Mutating a minibinder against a Pedobacter cyclic nucleotide-binding domain-containing protein

The target is a cyclic nucleotide-binding domain-containing protein from Pedobacter.

Target sequence: MILNEYIAGILNTTETLPFPTVTLEYAKKSVITSIGQMERNIYFLQEGIIEIGMETAAGNKIIDFCFSNDLVSSYTSVLSQEVSDVYLYCLTDCIVEVVPYIQLKEAYKTSLLSNQFGRMATESLYMKRVRKEKDTLTKNAEQRYLELIKYRPEVIKEIPVHRIARYLGIHPESLSRLRKSIS

Starting binder sequence: DFARLIERAKTPEEILEVFEAYMKDNPGDPELALVLDTVESHLDEGRLDQARRVLKNFVRRKESQ

Folding the sequences together gives this model.
Amino acid sequence: MILNEYIAGILNTTETLPFPTVTLEYAKKSVITSIGQMERNIYFLQEGIIEIGMETAAGNKIIDFCFSNDLVSSYTSVLSQEVSDVYLYCLTDCIVEVVPYIQLKEAYKTSLLSNQFGRMATESLYMKRVRKEKDTLTKNAEQRYLELIKYRPEVIKEIPVHRIARYLGIHPESLSRLRKSIS
Amino acid sequence: DFARLIERAKTPEEILEVFEAYMKDNPGDPELALVLDTVESHLDEGRLDQARRVLKNFVRRKESQ
Repeated sequence: MILNEYIAGILNTTETLPFPTVTLEYAKKSVITSIGQMERNIYFLQEGIIEIGMETAAGNKIIDFCFSNDLVSSYTSVLSQEVSDVYLYCLTDCIVEVVPYIQLKEAYKTSLLSNQFGRMATESLYMKRVRKEKDTLTKNAEQRYLELIKYRPEVIKEIPVHRIARYLGIHPESLSRLRKSIS
Repeated sequence: DFARLIERAKTPEEILEVFEAYMKDNPGDPELALVLDTVESHLDEGRLDQARRVLKNFVRRKESQ
């Protein structure tokens, strides 16, 4: 869906953001934001799958997968005004709405809708981050894989096994054994 | 037509020249500043083919509406 329809659904309103956005198409394997790039935008994913990840000495680590109707950004880069330490990468063809953060921030001064949207988006992100932190501290990779099956079946269906393994922080061979033991 | 010109552009300068011509033909479109900022970001990161494709598809979409 488009961003204004998303906002209308979650905030129960017919109002729209008081600044322009733009819809852009990215081909599979496109990079929306590179590590080392300044991030200036929030992206609303209308269609496709985006991987958020980072580089480490041991290789790429995957932070999350984003699907249709998700908000996506290197938001720490936006807020800190420092270069991004994560990449945003298109696993499929993607259609995104570009939300310029400077316009959204300016709209906070005069727009209740913009404040409600920004607050809802940030609170949702905070809850996601806290849950992931707690899971990392309290659950092993098998438990976290079983939770993907239960709560995020789209990851299991759409994401290649080797990327799921990176997301869980295990070797693909270990994930392959785990998948066989559950089927 | 602009979509074809963008597809054939081979340098960052050529891509920006074609888009500047497009902007002259479409004054007052508020989306153009956002597209330009996005395209310039991709060019600055050395993603020439991606910048070209993003811009081409944007112009094609606008012209089909």

All structures and binding outcomes described here are computed predictions, not measurements.

The first variant has glutamate in place of Arg53, a residue of the binder's fourth helix that rests against target Ala27. Put simply, the mutation is predicted to make the binder stick far less tightly than the reference, meaning the best design so far, here the starting one. No reliable bound structure emerges. One possible reason is that the new negative charge is unwelcome near target Glu25.

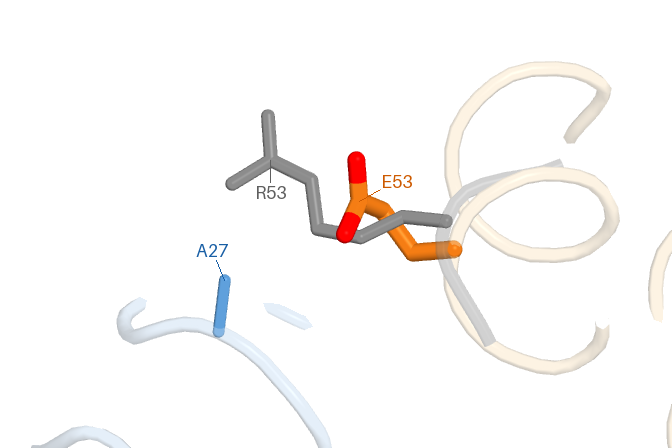
Glutamate in place of Arg53, laid onto the earlier design's pose near target Ala27, with the old side chain gray, the new one orange and target residues blue. These views use one predicted model apiece and draw its polar contacts as dashes; some don't hold up in repeat predictions, and the text doesn't count them.

The next variant has phenylalanine in place of Arg47, a binder loop residue that lies against target Val31 and hydrogen-bonds to its backbone and to target Ser34 and Gln37. In silico, affinity improves, and this variant becomes the reference. The ring keeps the Val31 contact without the hydrogen bonds. Elsewhere, binder Arg61 gains a hydrogen bond to the backbone of target Thr23, while binder Glu45 leaves target Gln37. Nonpolar packing may make up for the lost bonds, though the source of the gain is unclear.

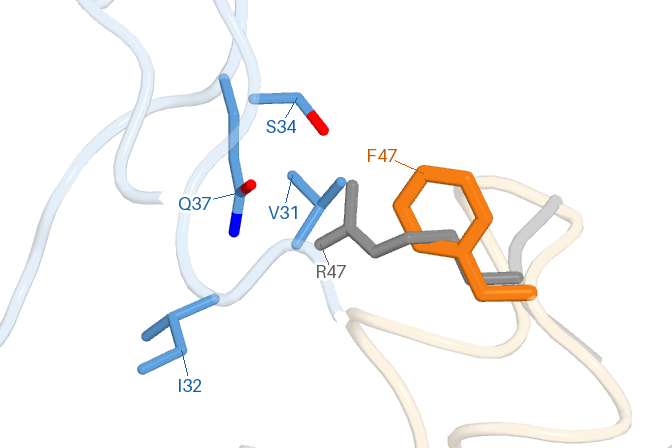
Phenylalanine in place of Arg47, with target Val31, Ile32, Ser34 and Gln37.

Binder Gln50, in the fourth helix, touches target Tyr26 and Ser30 and hydrogen-bonds to the backbone of target Val31. Where serine takes its place, predicted affinity falls steeply. The complex cannot be modelled with confidence, so the cause is uncertain, but serine may offer too little surface to the Tyr26 ring.

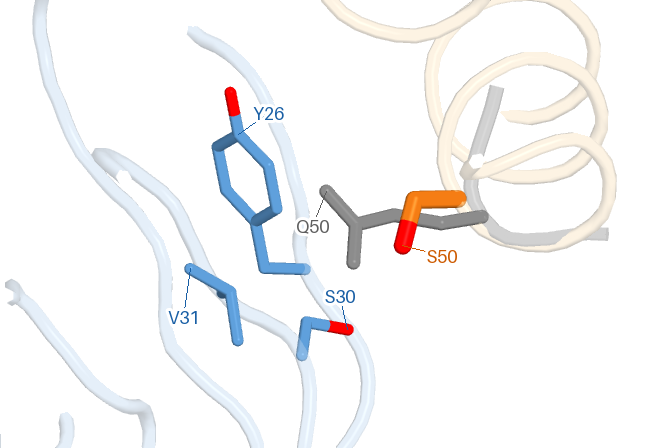
Serine in place of Gln50, with target Tyr26, Ser30 and Val31.

Further along that helix, lysine is put in place of Asn57, which lies against target Glu25. In this variant the modelled hold on the target is stronger, and the mutation is carried forward. Lysine touches the same glutamate, and binder Glu45 returns to target Gln37. No salt bridge appears at position 57, but a positive charge beside an acidic residue plausibly helps.

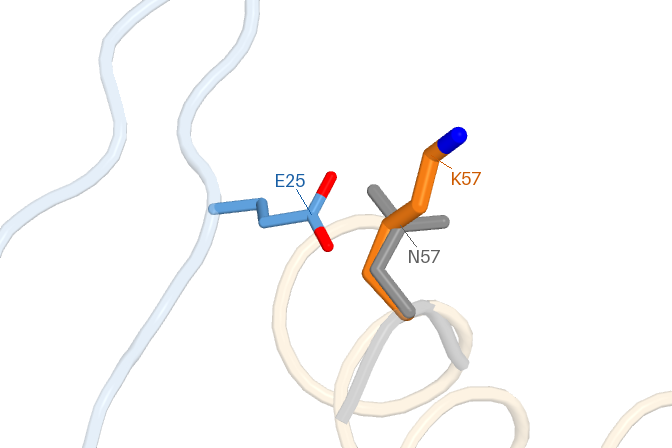
Lysine in place of Asn57, with target Glu25.

Methionine in place of Gln50 is then combined with proline in place of Lys57, altering the binder's contacts with target Tyr26, Ser30 and Val31 and with target Glu25, respectively. Predicted target engagement is greatly reduced, and no dependable pose is found. Proline lacks the backbone hydrogen that a helix needs and may distort this one, but the two effects cannot be separated.

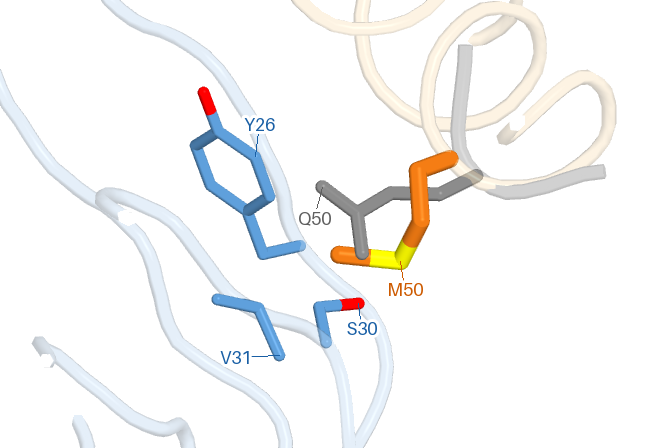
Methionine in place of Gln50, laid onto the earlier design's pose, with target Tyr26, Ser30 and Val31.

Another variant has arginine in place of Phe58, whose ring extends from the fourth helix onto target Val22 and Leu24. The binder is predicted to stick much less tightly, and its position on the target becomes uncertain. These nonpolar strand residues probably make a poor setting for a charge, which is costly to remove from water.

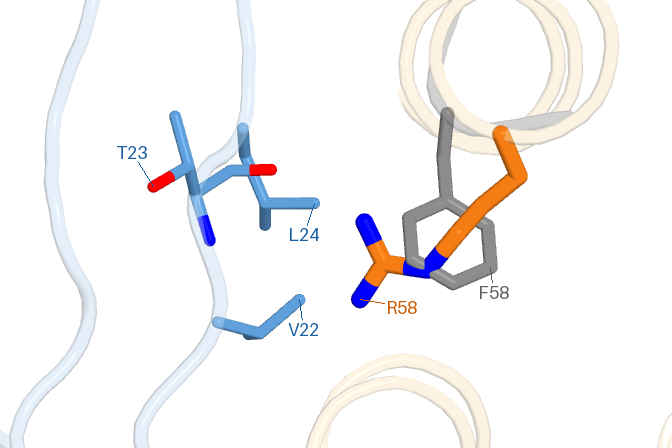
Arginine in place of Phe58, laid onto the earlier design's pose, with target Val22, Thr23 and Leu24.

Near the end of the same helix, threonine is put in place of Arg61, which hydrogen-bonds to the backbone of target Thr23. Computed affinity is on par with the reference, which is retained. Threonine only grazes target Glu25, suggesting that the arginine's hydrogen bond contributes little.

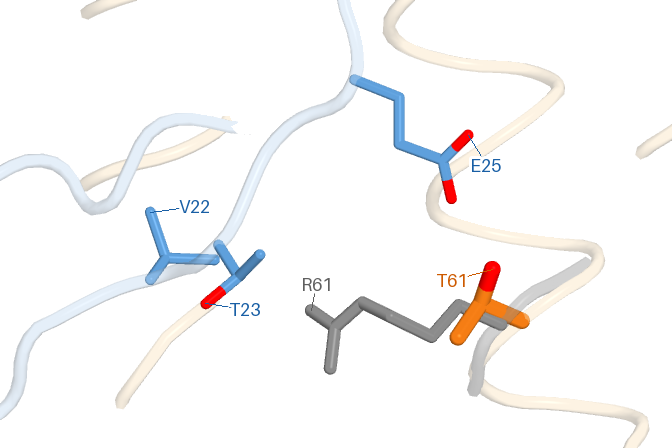
Threonine in place of Arg61, with target Val22, Thr23 and Glu25.

In the binder's third helix, Glu31 rests on target Val22. Where glutamine replaces it, predicted affinity climbs, giving a new reference. Gln31 keeps that contact and hydrogen-bonds to the backbone of target Thr21, perhaps because its amide can donate a hydrogen bond where a carboxylate cannot. Binder Leu34 also reaches target Val98, and binder Asp37 forms a salt bridge with target Arg40, so the gain need not be local.

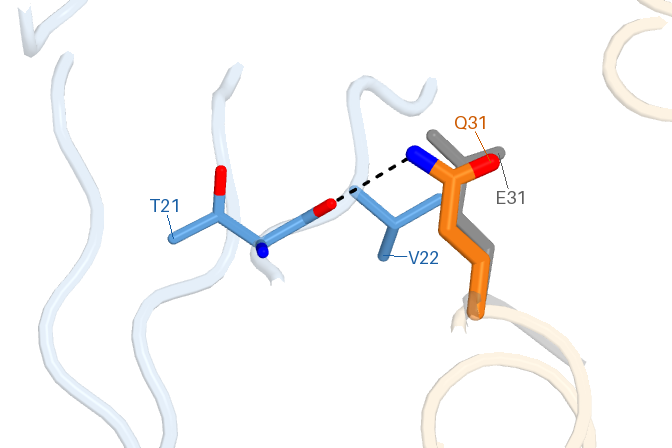
Glutamine in place of Glu31, with target Thr21 and Val22.

The following variant has isoleucine in place of Leu34 and threonine in place of Gln50. The leucine, in the third helix, sits among target Thr21, Val22, Val98 and Pro100, while the glutamine still meets target Tyr26, Ser30 and the Val31 backbone. The modelled hold is stronger, and both mutations are kept. Ile34 adds target Pro20 to the leucine's contacts, whereas Thr50 touches only Tyr26. Isoleucine may fit this largely nonpolar patch better, and threonine's methyl group may supply packing that serine lacks, but neither can be credited alone. The backbone hydrogen bond from position 50 is evidently dispensable here.

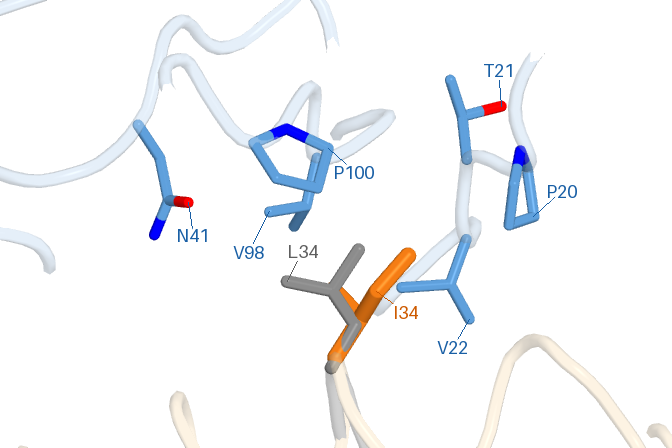
Isoleucine in place of Leu34, with target Pro20, Thr21, Val22, Asn41, Val98 and Pro100.

Glycine in place of Asp1, which has no lasting target contact at the binder's N-terminus, is paired with isoleucine in place of Val54, which meets target Leu24 and Tyr26 from the fourth helix. Predicted engagement is comparable to the reference, and neither is adopted. Gly1 stays clear of the target and Ile54 touches only Tyr26, so the extra bulk appears to add no useful packing.

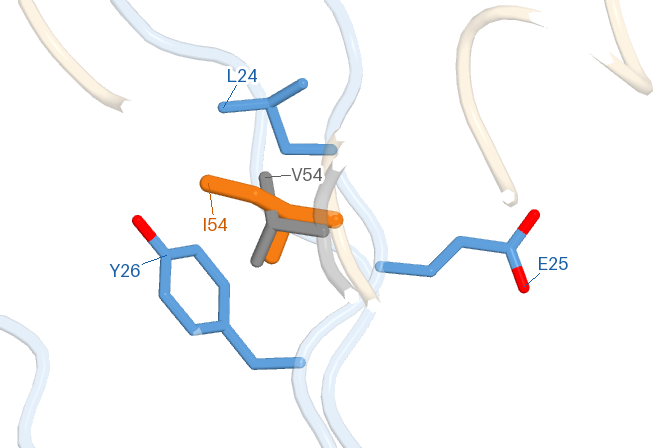
Isoleucine in place of Val54, with target Leu24, Glu25 and Tyr26.

Valine is next put in place of both Pro30, a binder loop residue against target Pro20, and Thr38, a third-helix residue against target Leu24. The binder is expected to stick about as tightly as before, and the reference stands. Each valine keeps its predecessor's contact, as might be anticipated for compact side chains of similar size.

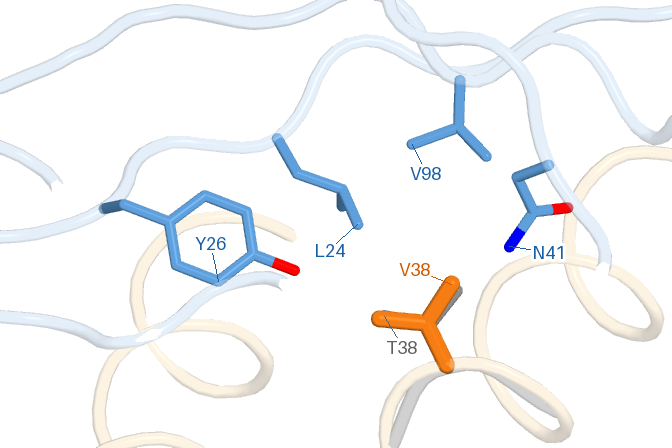
Valine in place of Thr38, with target Leu24, Tyr26, Asn41 and Val98.

Histidine in place of Gln31 comes together with glutamate in place of Asp37, both in the third helix. The glutamine engages target Val22 and the Thr21 backbone, and the aspartate pairs with target Arg40. In silico, affinity declines relative to the reference. The new residues preserve all these interactions, so the contacts explain neither the loss nor which mutation causes it.

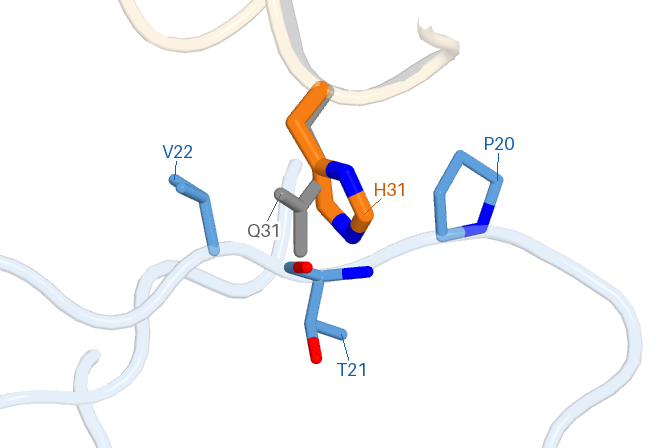
Histidine in place of Gln31, with target Pro20, Thr21 and Val22.

Valine in place of Thr38, the binder residue against target Leu24, is also tested alone. Predicted affinity is preserved, and the reference keeps threonine. Valine has nearly the same shape and makes the same contact, which suggests that the hydroxyl matters little.

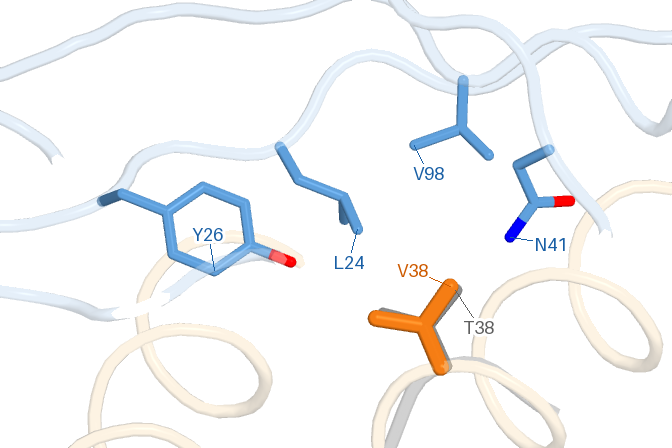
Valine in place of Thr38 as a single mutation, with target Leu24, Tyr26, Asn41 and Val98.

A further variant has alanine in place of Arg53 and proline in place of Arg61. In the reference, these fourth-helix arginines respectively touch target Ala27 and form a salt bridge with target Glu25. The modelled hold is weaker. Neither new residue stays in contact with the target, although binder Lys57 takes over the salt bridge. Since threonine is tolerated at position 61, the lost Ala27 contact or a proline-distorted helix seems a likelier cause than the absence of Arg61.

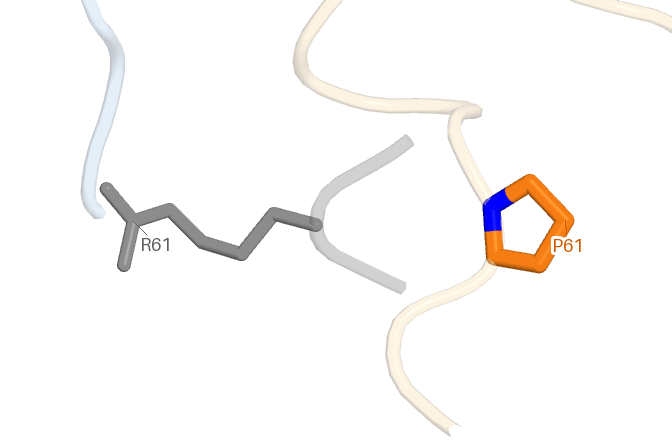
Proline in place of Arg61, with the old binder laid onto the new pose and no target residue near enough to draw.

Glutamate is then put in place of Phe58, the binder's ring over target Val22 and Leu24. Predicted engagement is sharply reduced. Glu58 merely brushes target Val22, Thr23 and Leu24, and the salt bridge to target Glu25 passes from binder Arg61 to Lys57. With both charges faring badly at position 58, hydrophobic packing is probably what the phenylalanine provides.

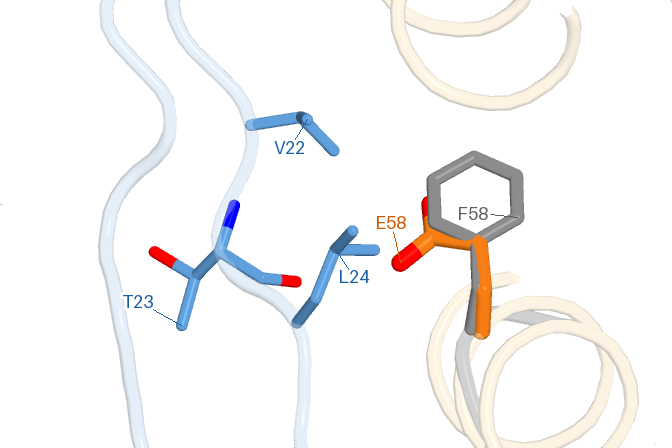
Glutamate in place of Phe58, with target Val22, Thr23 and Leu24.

Restoring glutamate in place of Gln31 changes the binder residue that touches target Val22 and bonds to the Thr21 backbone. The binder is predicted to stick much as before, and glutamine is retained. Glu31 keeps the packing but loses the hydrogen bond, so that bond seems unnecessary in this background, despite the earlier gain with glutamine.

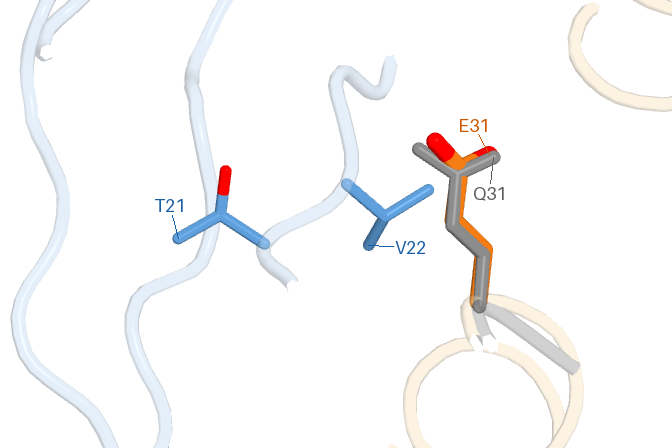
Glutamate in place of Gln31, with target Thr21 and Val22.

Arginine is likewise restored in place of Phe47, which now lies against target Val31 and Ser34. Computed affinity is level with the reference, which keeps phenylalanine. Arg47 touches target Val31 and hydrogen-bonds to target Ser34, Gln37 and the backbones of Val31 and Ile32. Polar bonding and ring packing appear to serve about equally well here, so phenylalanine's earlier advantage may depend on the surrounding sequence.

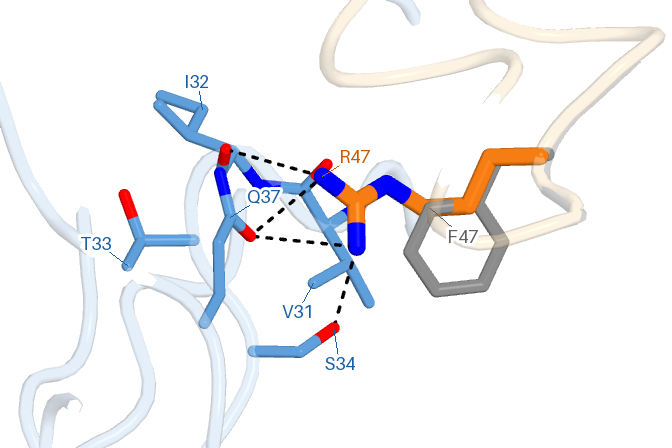
Arginine in place of Phe47, with target Val31, Ile32, Thr33, Ser34 and Gln37.

Glu20, in the binder's second helix, makes no persistent contact with the target. Where histidine replaces it, predicted affinity is essentially unchanged and the reference stands. Histidine also stays away from the target, which probably accounts for the result.

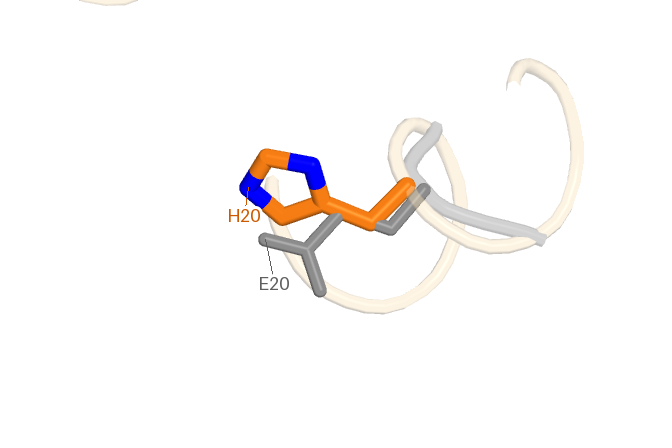
Histidine in place of Glu20, with no target residue near enough to draw.

The best design overall carries Gln31, Ile34, Phe47, Thr50 and Lys57. Its interface is modelled with confidence, and it is predicted to bind far better than the starting design.

Final binder sequence: DFARLIERAKTPEEILEVFEAYMKDNPGDPQLAIVLDTVESHLDEGFLDTARRVLKKFVRRKESQ

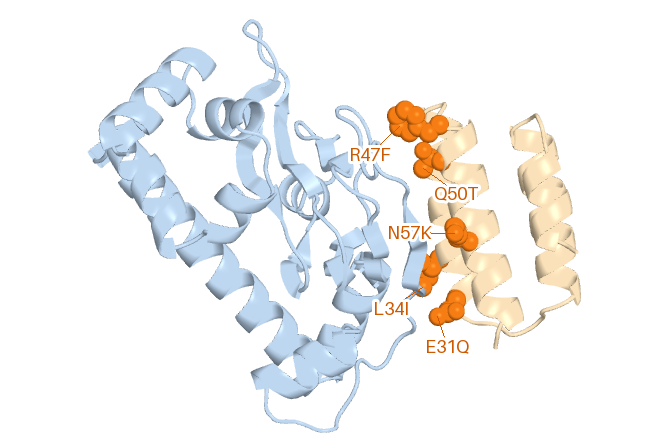
The final complex, with the target pale blue, the binder pale orange and the side chains that differ from the start as orange spheres.

The predictions favor a binder whose third and fourth helices cover the target's strand from Val22 to Tyr26 with largely nonpolar side chains. Binder Phe58 over target Val22 and Leu24 has the clearest support. Isoleucine at binder position 34 suits the patch around target Pro20, Val98 and Pro100, and threonine at 50 suits target Tyr26, although these were only tested together. Compact residues suffice at binder positions 38 and 54. Binder His42 also bonds to target Tyr26, but is never varied.

Around this core, the predictions favor positive charge near target Glu25 and Ala27, supplied by binder Lys57 and Arg53. Binder position 31 accepts glutamine or glutamate, 47 accepts phenylalanine or arginine, and 61 tolerates threonine. They disfavor either charge at 58, glutamate at 53 and serine at 50. The pairing of His31 with Glu37 is also disfavored, as are both variants with proline in the fourth helix, though each of those carries a second mutation.